Designing a minibinder against the proteinase inhibitor SMPI

How does a small protein hold on to a patchwork of strands and loops, where aromatic rings lie among threonines, charged side chains and exposed backbone? It has to cover the greasy parts while giving the polar groups something in return for the water they lose. Our target is the proteinase inhibitor I36 SMPI from Actinosynnema, possibly one domain of it, and our binder has 87 residues. Every structure here is computed, and every effect on binding is a judgment of a modelled interface, never a measurement.

Here is the target: MTTSKPIAALATALLALAAAPGAHAATAVADAPAQATCEFAGTLCLWDRTGFTGTRFTVSPFPPGTATCVDLVEHGWGERARSAVNTSTKTMALFLTDDCTGHPYPVDAGSSQSELNIAANSAWVQ

And here is the starting binder, our initial running best: MQYYTADGIKLDGLSYQVMYNEEKDDYGHLLFFENNKTIGWIEFILENGKVKILDAEAKTKKIKKIAKKDLKKIIKMLKKEDFFKKR

The two are predicted to dock like this:
Amino acid sequence: MTTSKPIAALATALLALAAAPGAHAATAVADAPAQATCEFAGTLCLWDRTGFTGTRFTVSPFPPGTATCVDLVEHGWGERARSAVNTSTKTMALFLTDDCTGHPYPVDAGSSQSELNIAANSAWVQ
Amino acid sequence: MQYYTADGIKLDGLSYQVMYNEEKDDYGHLLFFENNKTIGWIEFILENGKVKILDAEAKTKKIKKIAKKDLKKIIKMLKKEDFFKKR
Repeated sequence: MTTSKPIAALATALLALAAAPGAHAATAVADAPAQATCEFAGTLCLWDRTGFTGTRFTVSPFPPGTATCVDLVEHGWGERARSAVNTSTKTMALFLTDDCTGHPYPVDAGSSQSELNIAANSAWVQ
Repeated sequence: MQYYTADGIKLDGLSYQVMYNEEKDDYGHLLFFENNKTIGWIEFILENGKVKILDAEAKTKKIKKIAKKDLKKIIKMLKKEDFFKKR
């Protein structure tokens, strides 16, 4: 249960603007509740601070239903993620390598991790 | 989600997900779940039509017991059912 979002107050500044850029990072400086949620389906949201705070990076497979390895270092997110939300129905995984090799650190389907115990350099999204 | 032995029997009630990168020398991971939570994984590569297990980790002793024997069956089924060919 993710209850870090105050509801109606934010409805005005809504979604229309922050519409997901798909598999691309979005650095939002909106108010904190918008940054603290992962409002996109099929998406891995990463934050650079624990508790789903700080700058957010989002990525999802494109087209939907595919799977891919995202090199986080290439996107300026090497070893940056500290919390994560996975809104997909598939488990995703973080890796110490930048090419999704080695030991998977799972972010299970529909799960949230307020504190990541990996300095990830790649993410498998699916 | 279910996976099968060579004779089609469910493998101890565990479900799995394959993370397979077609562009990386038939390299992948097989993740095992219990109640939608990852409880173990196997890292593998396909070499000359054979499965080579590179590493494995199990969060429970249950995975450790079935992974070696049942992994070969699962990967052989996936290989026979063209799972790896068309990726």

We begin with three swaps together: Thr5 to Leu, Phe33 to Val and Arg87 to Lys. The predicted verdict is a loss. Binder Phe33, on the third strand, rests against target Thr91, while Thr5 and Arg87 have no lasting contact. The variant cannot be placed reliably on the target, and we cannot say which swap is responsible.

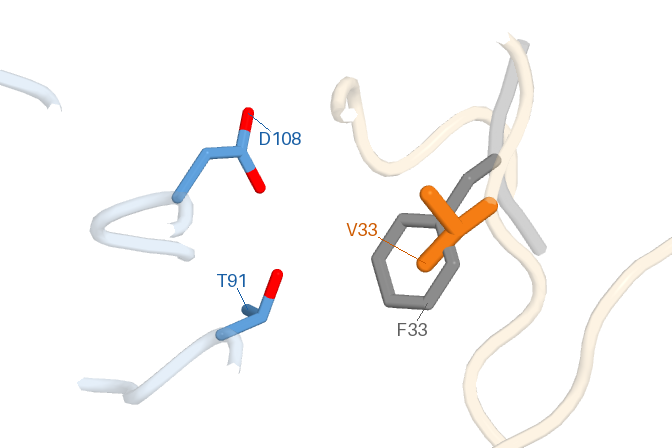
Phe33 to Val near target Thr91 and Asp108, with the old side chain in gray, the new one in orange and target residues in blue. Each close-up shows one of several predicted models, with close polar atoms joined by dashes; the discussion ignores those that don't recur across predictions.

Relative to the running best, Gln17 to Arg is predicted to make a far poorer binder. From the second strand, the glutamine lies against target Lys90 and Thr91, and hydrogen bonds to Gln126 and the Thr91 backbone. With arginine the pose becomes uncertain. A longer, positive side chain beside Lys90 is plausibly a poor substitute for a neutral amide.

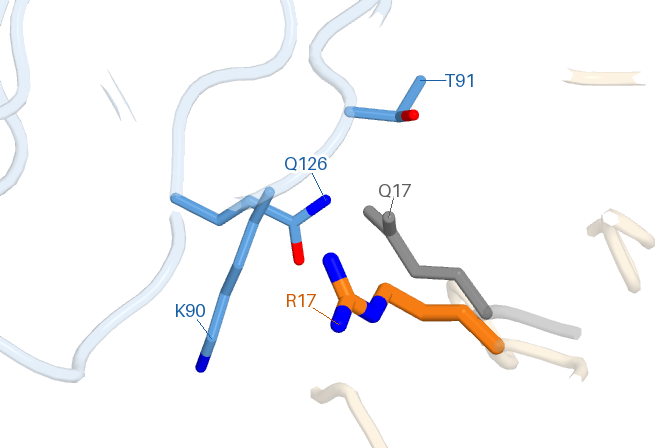
Gln17 to Arg, with target Lys90, Thr91 and Gln126.

In the modelled complex, the Phe33 to Glu variant binds more favorably than the running best. Packing against target Thr91 gives way to a hydrogen bond with it. That bond may outweigh the like charge of nearby target Asp108 and the loss of two contacts, binder Met19 with Ala93 and binder Asn21 with Trp124. We carry Glu33 forward.

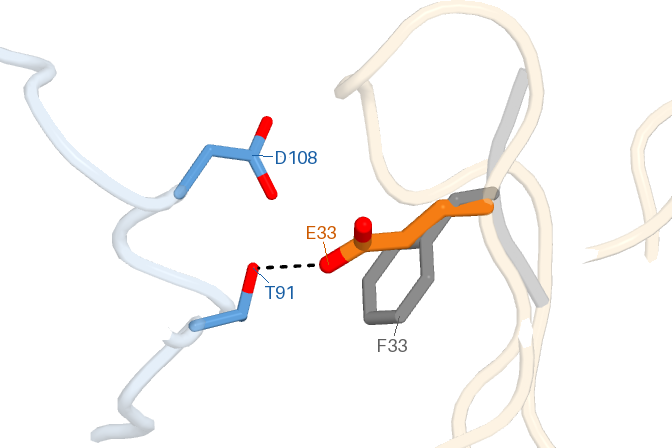
Phe33 to Glu, with target Thr91 and Asp108.

With Tyr3 to Phe in place, predicted binding is weaker. This first-strand ring sits against target Thr68, Cys69 and Trp124. Phenylalanine keeps those and adds Ala67, and binder Thr5 gains contact with Gln126, but binder Met19 leaves target Phe95. Perhaps removing the hydroxyl shifts how the sheet settles.

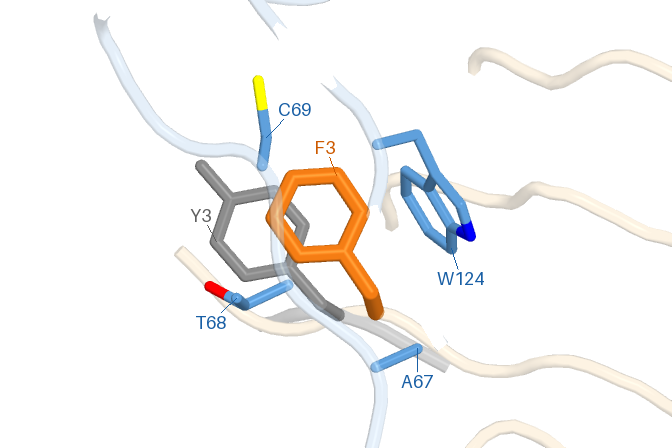
Tyr3 to Phe, with target Ala67, Thr68, Cys69 and Trp124.

Now take Lys10 to Glu, where computed affinity is diminished. This reverses a charge on the first strand, but neither side chain holds a contact with the target, so the interface offers no explanation.

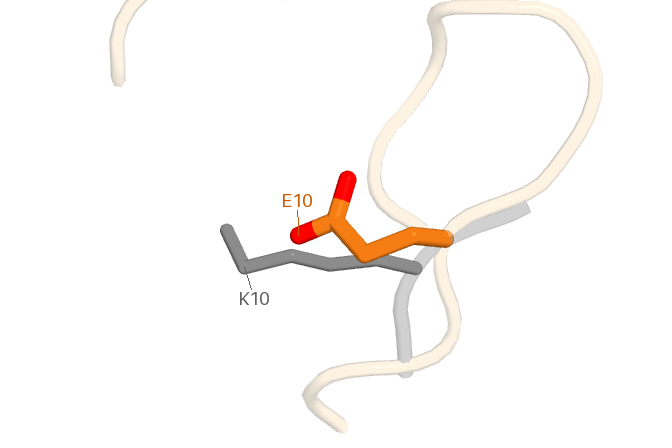
Lys10 to Glu, with no target residue close enough to draw.

The predicted affinity of the Lys24 to Phe variant comes out far behind the running best. The lysine reaches from a binder loop to form a salt bridge with target Asp99. Phenylalanine finds no stable partner, and binder Met19 loses target Phe95. An uncharged ring cannot pair with a carboxylate, which is the likely cost.

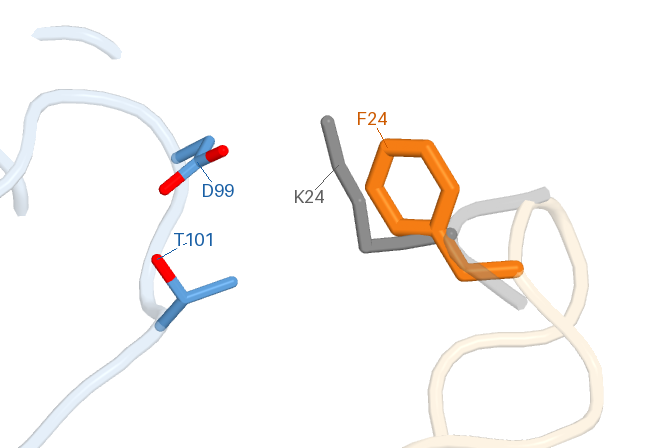
Lys24 to Phe, with target Asp99 and Thr101.

For Tyr20 to Leu, the computed verdict is a loss. Both side chains, on the second strand, only graze target Trp124. The neighboring Met19, however, lets go of target Phe95, so the effect may be indirect.

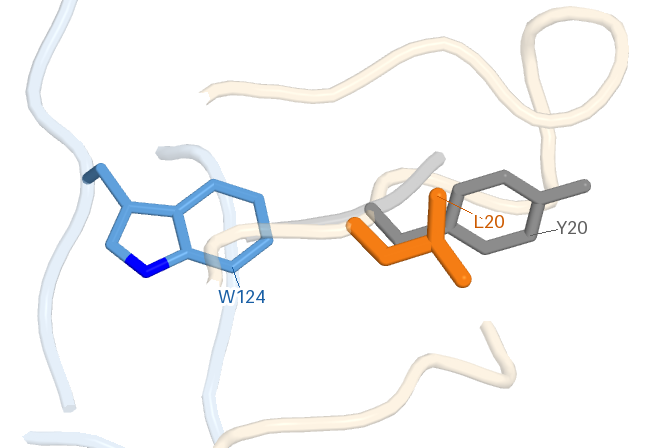
Tyr20 to Leu, with target Trp124.

Thr38 to Ser makes a much poorer binder in the prediction. On the fourth strand, the threonine packs against target Pro106 and hydrogen bonds to Asp108 through both backbone and side chain. Serine keeps the hydroxyl, yet no dependable pose emerges. The missing methyl group probably matters, for packing or because branched side chains favor strands.

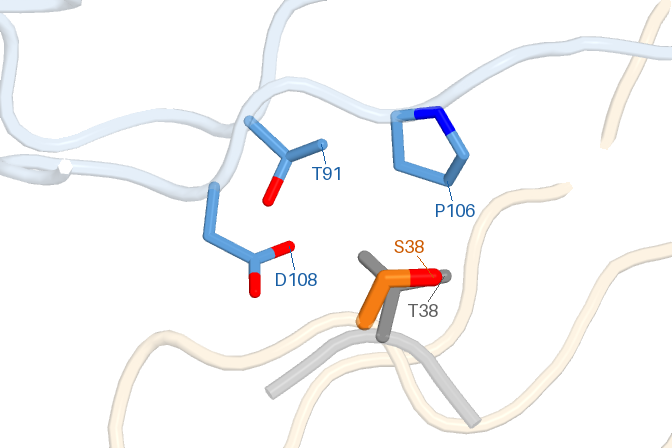
Thr38 to Ser, with target Thr91, Pro106 and Asp108.

When modelled with the target, the Leu31 to Ala variant binds far less favorably. The leucine extends from the third strand to target Thr91. With alanine the complex has no trustworthy arrangement, perhaps because a single methyl leaves that nonpolar space unfilled.

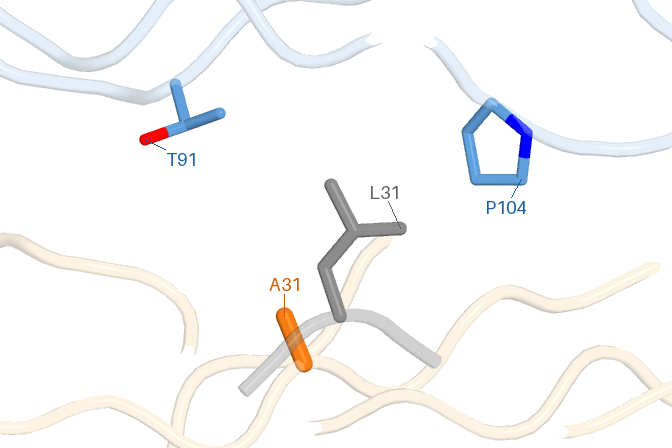
Leu31 to Ala, laid onto the earlier design's pose, with target Thr91 and Pro104.

With Tyr4 to Glu, Asp7 to Glu and Lys24 to Tyr in place, binding is expected to be much weaker. Binder Tyr4 only brushes target Trp124, but Asp7 forms a salt bridge with target Lys90, and Lys24 with target Asp99. The design alters both pairs and has no settled pose. The result fits the earlier cost of replacing Lys24, without isolating it.

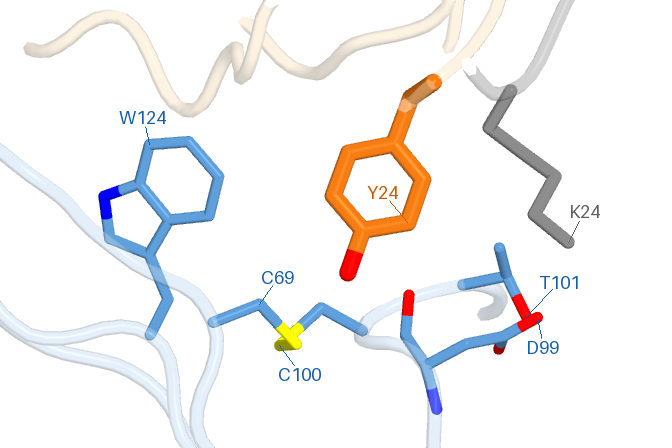
Lys24 to Tyr, laid onto the earlier design's pose, with target Cys69, Asp99, Cys100, Thr101 and Trp124.

Under Tyr20 to Gln, predicted affinity is sharply diminished. Glutamine, too, only grazes target Trp124. Binder Met19 regains Ala93, but Gln17 loses its hydrogen bond to the target's Thr91 backbone. Since leucine also falls short here, the ring may support the strand that presents those two residues.

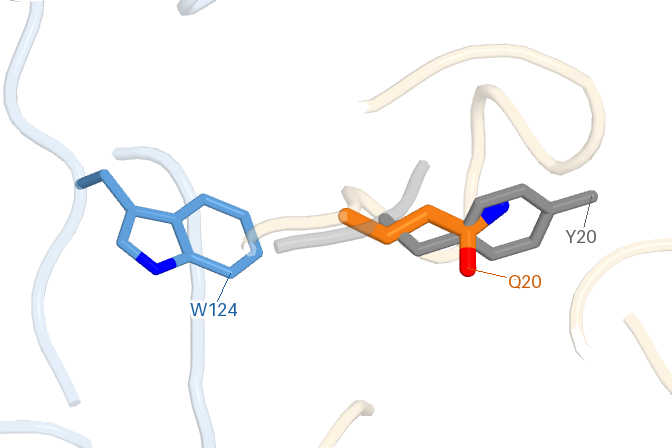
Tyr20 to Gln, with target Trp124.

The computed affinity of the Met19 to Leu variant comes out far behind. Methionine, on the second strand, touches both target Phe95 and Trp124, whereas leucine reaches only Trp124. Binder Thr5 picks up Trp124, but Gln17 again loses its bond to the Thr91 backbone. A long, flexible thioether seems to span these rings better than a branched side chain.

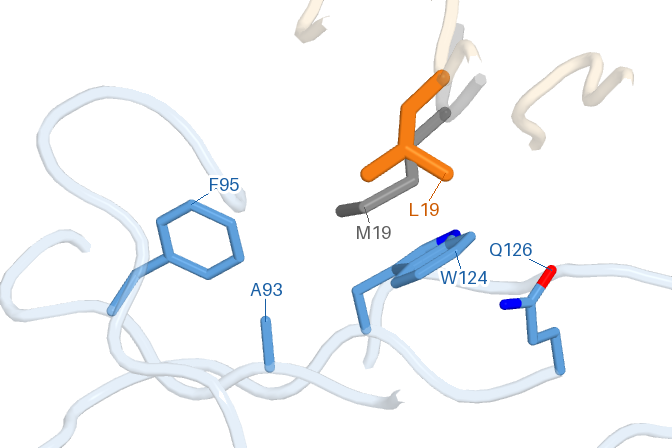
Met19 to Leu, with target Ala93, Phe95, Trp124 and Gln126.

For His29 to Tyr, the predicted verdict is a large loss. Like the histidine, tyrosine packs from the third strand against target Phe95 and Pro104 and hydrogen bonds to the Gly102 backbone. Binder Met1 and Tyr3 even gain backbone hydrogen bonds with target Cys69 and Ala67. But binder Met19 loses Phe95 and Glu43 loses its packing on Gly102, suggesting that the larger ring displaces its neighbors.

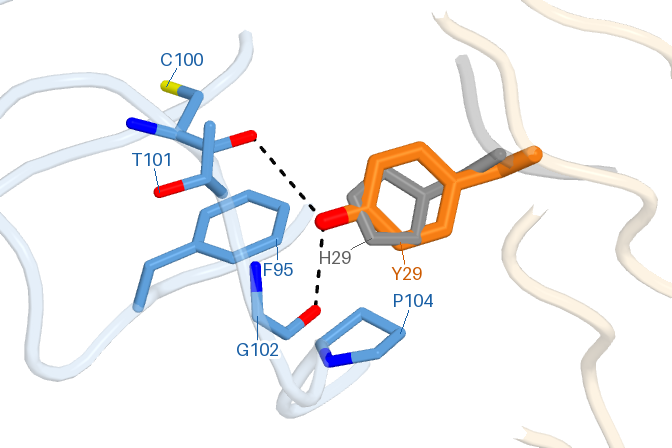
His29 to Tyr, with target Phe95, Cys100, Thr101, Gly102 and Pro104.

Relative to the running best, Leu31 to His is predicted to give a far poorer binder. Leucine's contact with target Thr91 again gives way to an uncertain pose. Taking this with alanine, we can infer that the position needs bulk that is also nonpolar and suitably shaped.

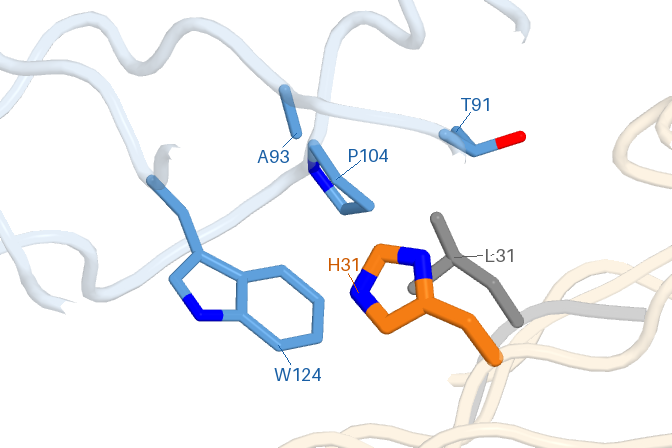
Leu31 to His, with target Thr91, Ala93, Pro104 and Trp124.

In the modelled complex, the variant with Lys10 to Glu, Glu33 to Phe and Met77 to Lys binds more favorably. The restored Phe33 packs against target Thr91, giving up the hydrogen bond but removing the like charge near Asp108, and binder Thr5 gains contact with Gln126. Neither position 10 nor position 77, in the helix, holds on to the target. Glu10 alone was a loss, and Glu33 earlier beat Phe33, so no single swap can take the credit. All three go forward.

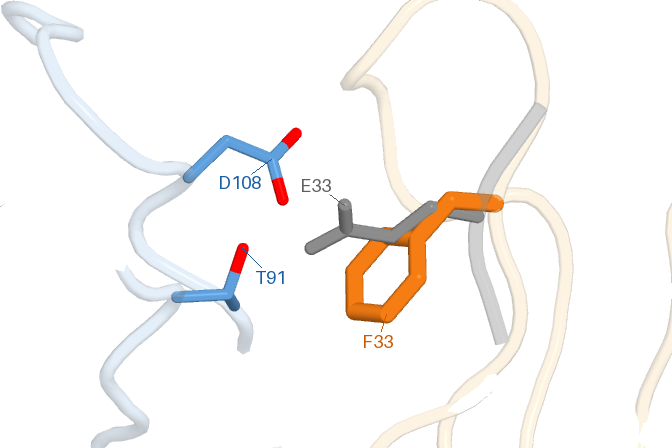
Glu33 to Phe, with target Thr91 and Asp108.

With Tyr4 to Lys in place, predicted binding is stronger than for the running best. This first-strand tyrosine skims target Ala67 and Trp124, and lysine skims only Trp124. The contacts do not explain the gain. We keep Lys4.

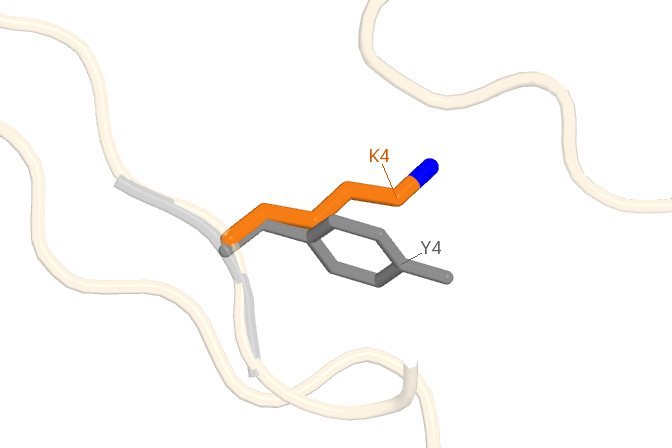
Tyr4 to Lys, with no target residue close enough to draw.

Under Thr5 to Arg, computed affinity is greatly diminished. The threonine now packs against target Ala67 and Gln126 and hydrogen bonds to the latter. Arginine keeps that bond and reaches Lys90 and the Gly65 backbone, while binder Met1 and Tyr3 gain backbone hydrogen bonds. But binder Asp7 loses its packing on Lys90, Tyr3 leaves Thr68, and Gln17 loses the Thr91 backbone. The long cation may be crowding the target's lysine.

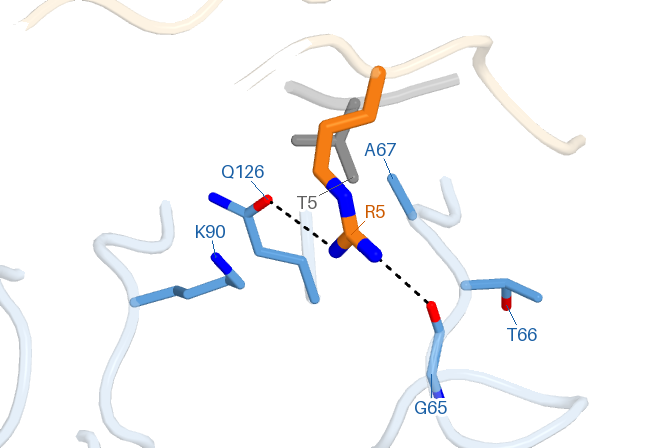
Thr5 to Arg, with target Gly65, Thr66, Ala67, Lys90 and Gln126.

The predicted affinity of the Gln17 to Asn variant comes out far behind. Glutamine hydrogen bonds to both target Gln126 and the Thr91 backbone. Asparagine, one methylene shorter, keeps only the Gln126 bond and loses the packing. Binder Met1 and Tyr3 again gain backbone bonds, while Tyr3 leaves Thr68 and Thr5 stops packing on Gln126. Together with arginine, this suggests that the site needs an amide of just this reach.

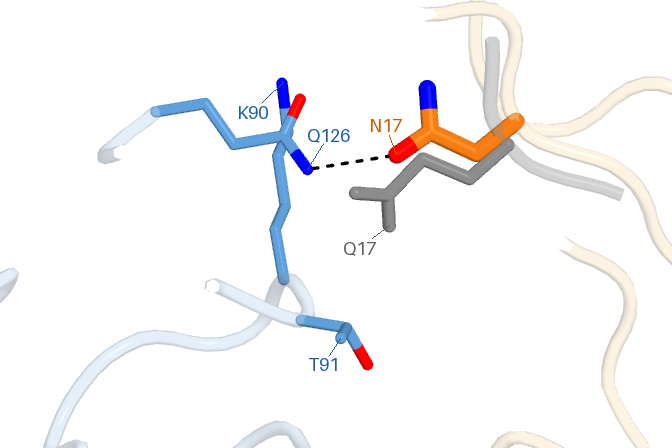
Gln17 to Asn, with target Lys90, Thr91 and Gln126.

The best design overall carries Tyr4 to Lys, Lys10 to Glu and Met77 to Lys, with Phe33 back as it began. It is predicted to bind far better than the start, with a confidently modelled interface, although none of the changed side chains makes a firm contact with the target.

Here is its sequence: MQYKTADGIELDGLSYQVMYNEEKDDYGHLLFFENNKTIGWIEFILENGKVKILDAEAKTKKIKKIAKKDLKKIIKKLKKEDFFKKR

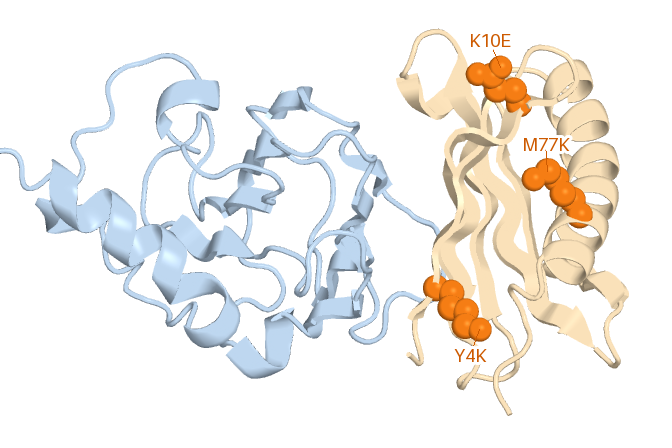
The whole final complex, with the target in pale blue, the binder in pale orange and side chains that differ from the start as orange spheres.

So what does this target want? The predictions favor a sheet with closely fitted side chains: flexible Met19 across target Phe95 and Trp124, compact His29 at Phe95, Pro104 and Gly102, nonpolar Leu31 near Thr91, and Tyr3 against the stretch from Ala67 to Cys69. They favor Gln17 bridging target Thr91 and Gln126, small Thr5 beside Gln126, and branched Thr38 at Pro106 and Asp108. Binder Lys24 supplies a positive charge for target Asp99, and Asp7, never changed alone, a negative one for Lys90. Binder Tyr27, Trp41, Glu43 and Asp55 meet the target loop from Thr101 to Pro104, but remain untested. Position 33 accepts phenylalanine or glutamate, depending on context.

The predictions argue against arginine near target Lys90, against shortening or enlarging the fitted side chains, and against replacing binder Tyr20 with leucine or glutamine. They also warn against trusting added hydrogen bonds along the binder's first strand when those come at the expense of the contacts made by Gln17 and Met19.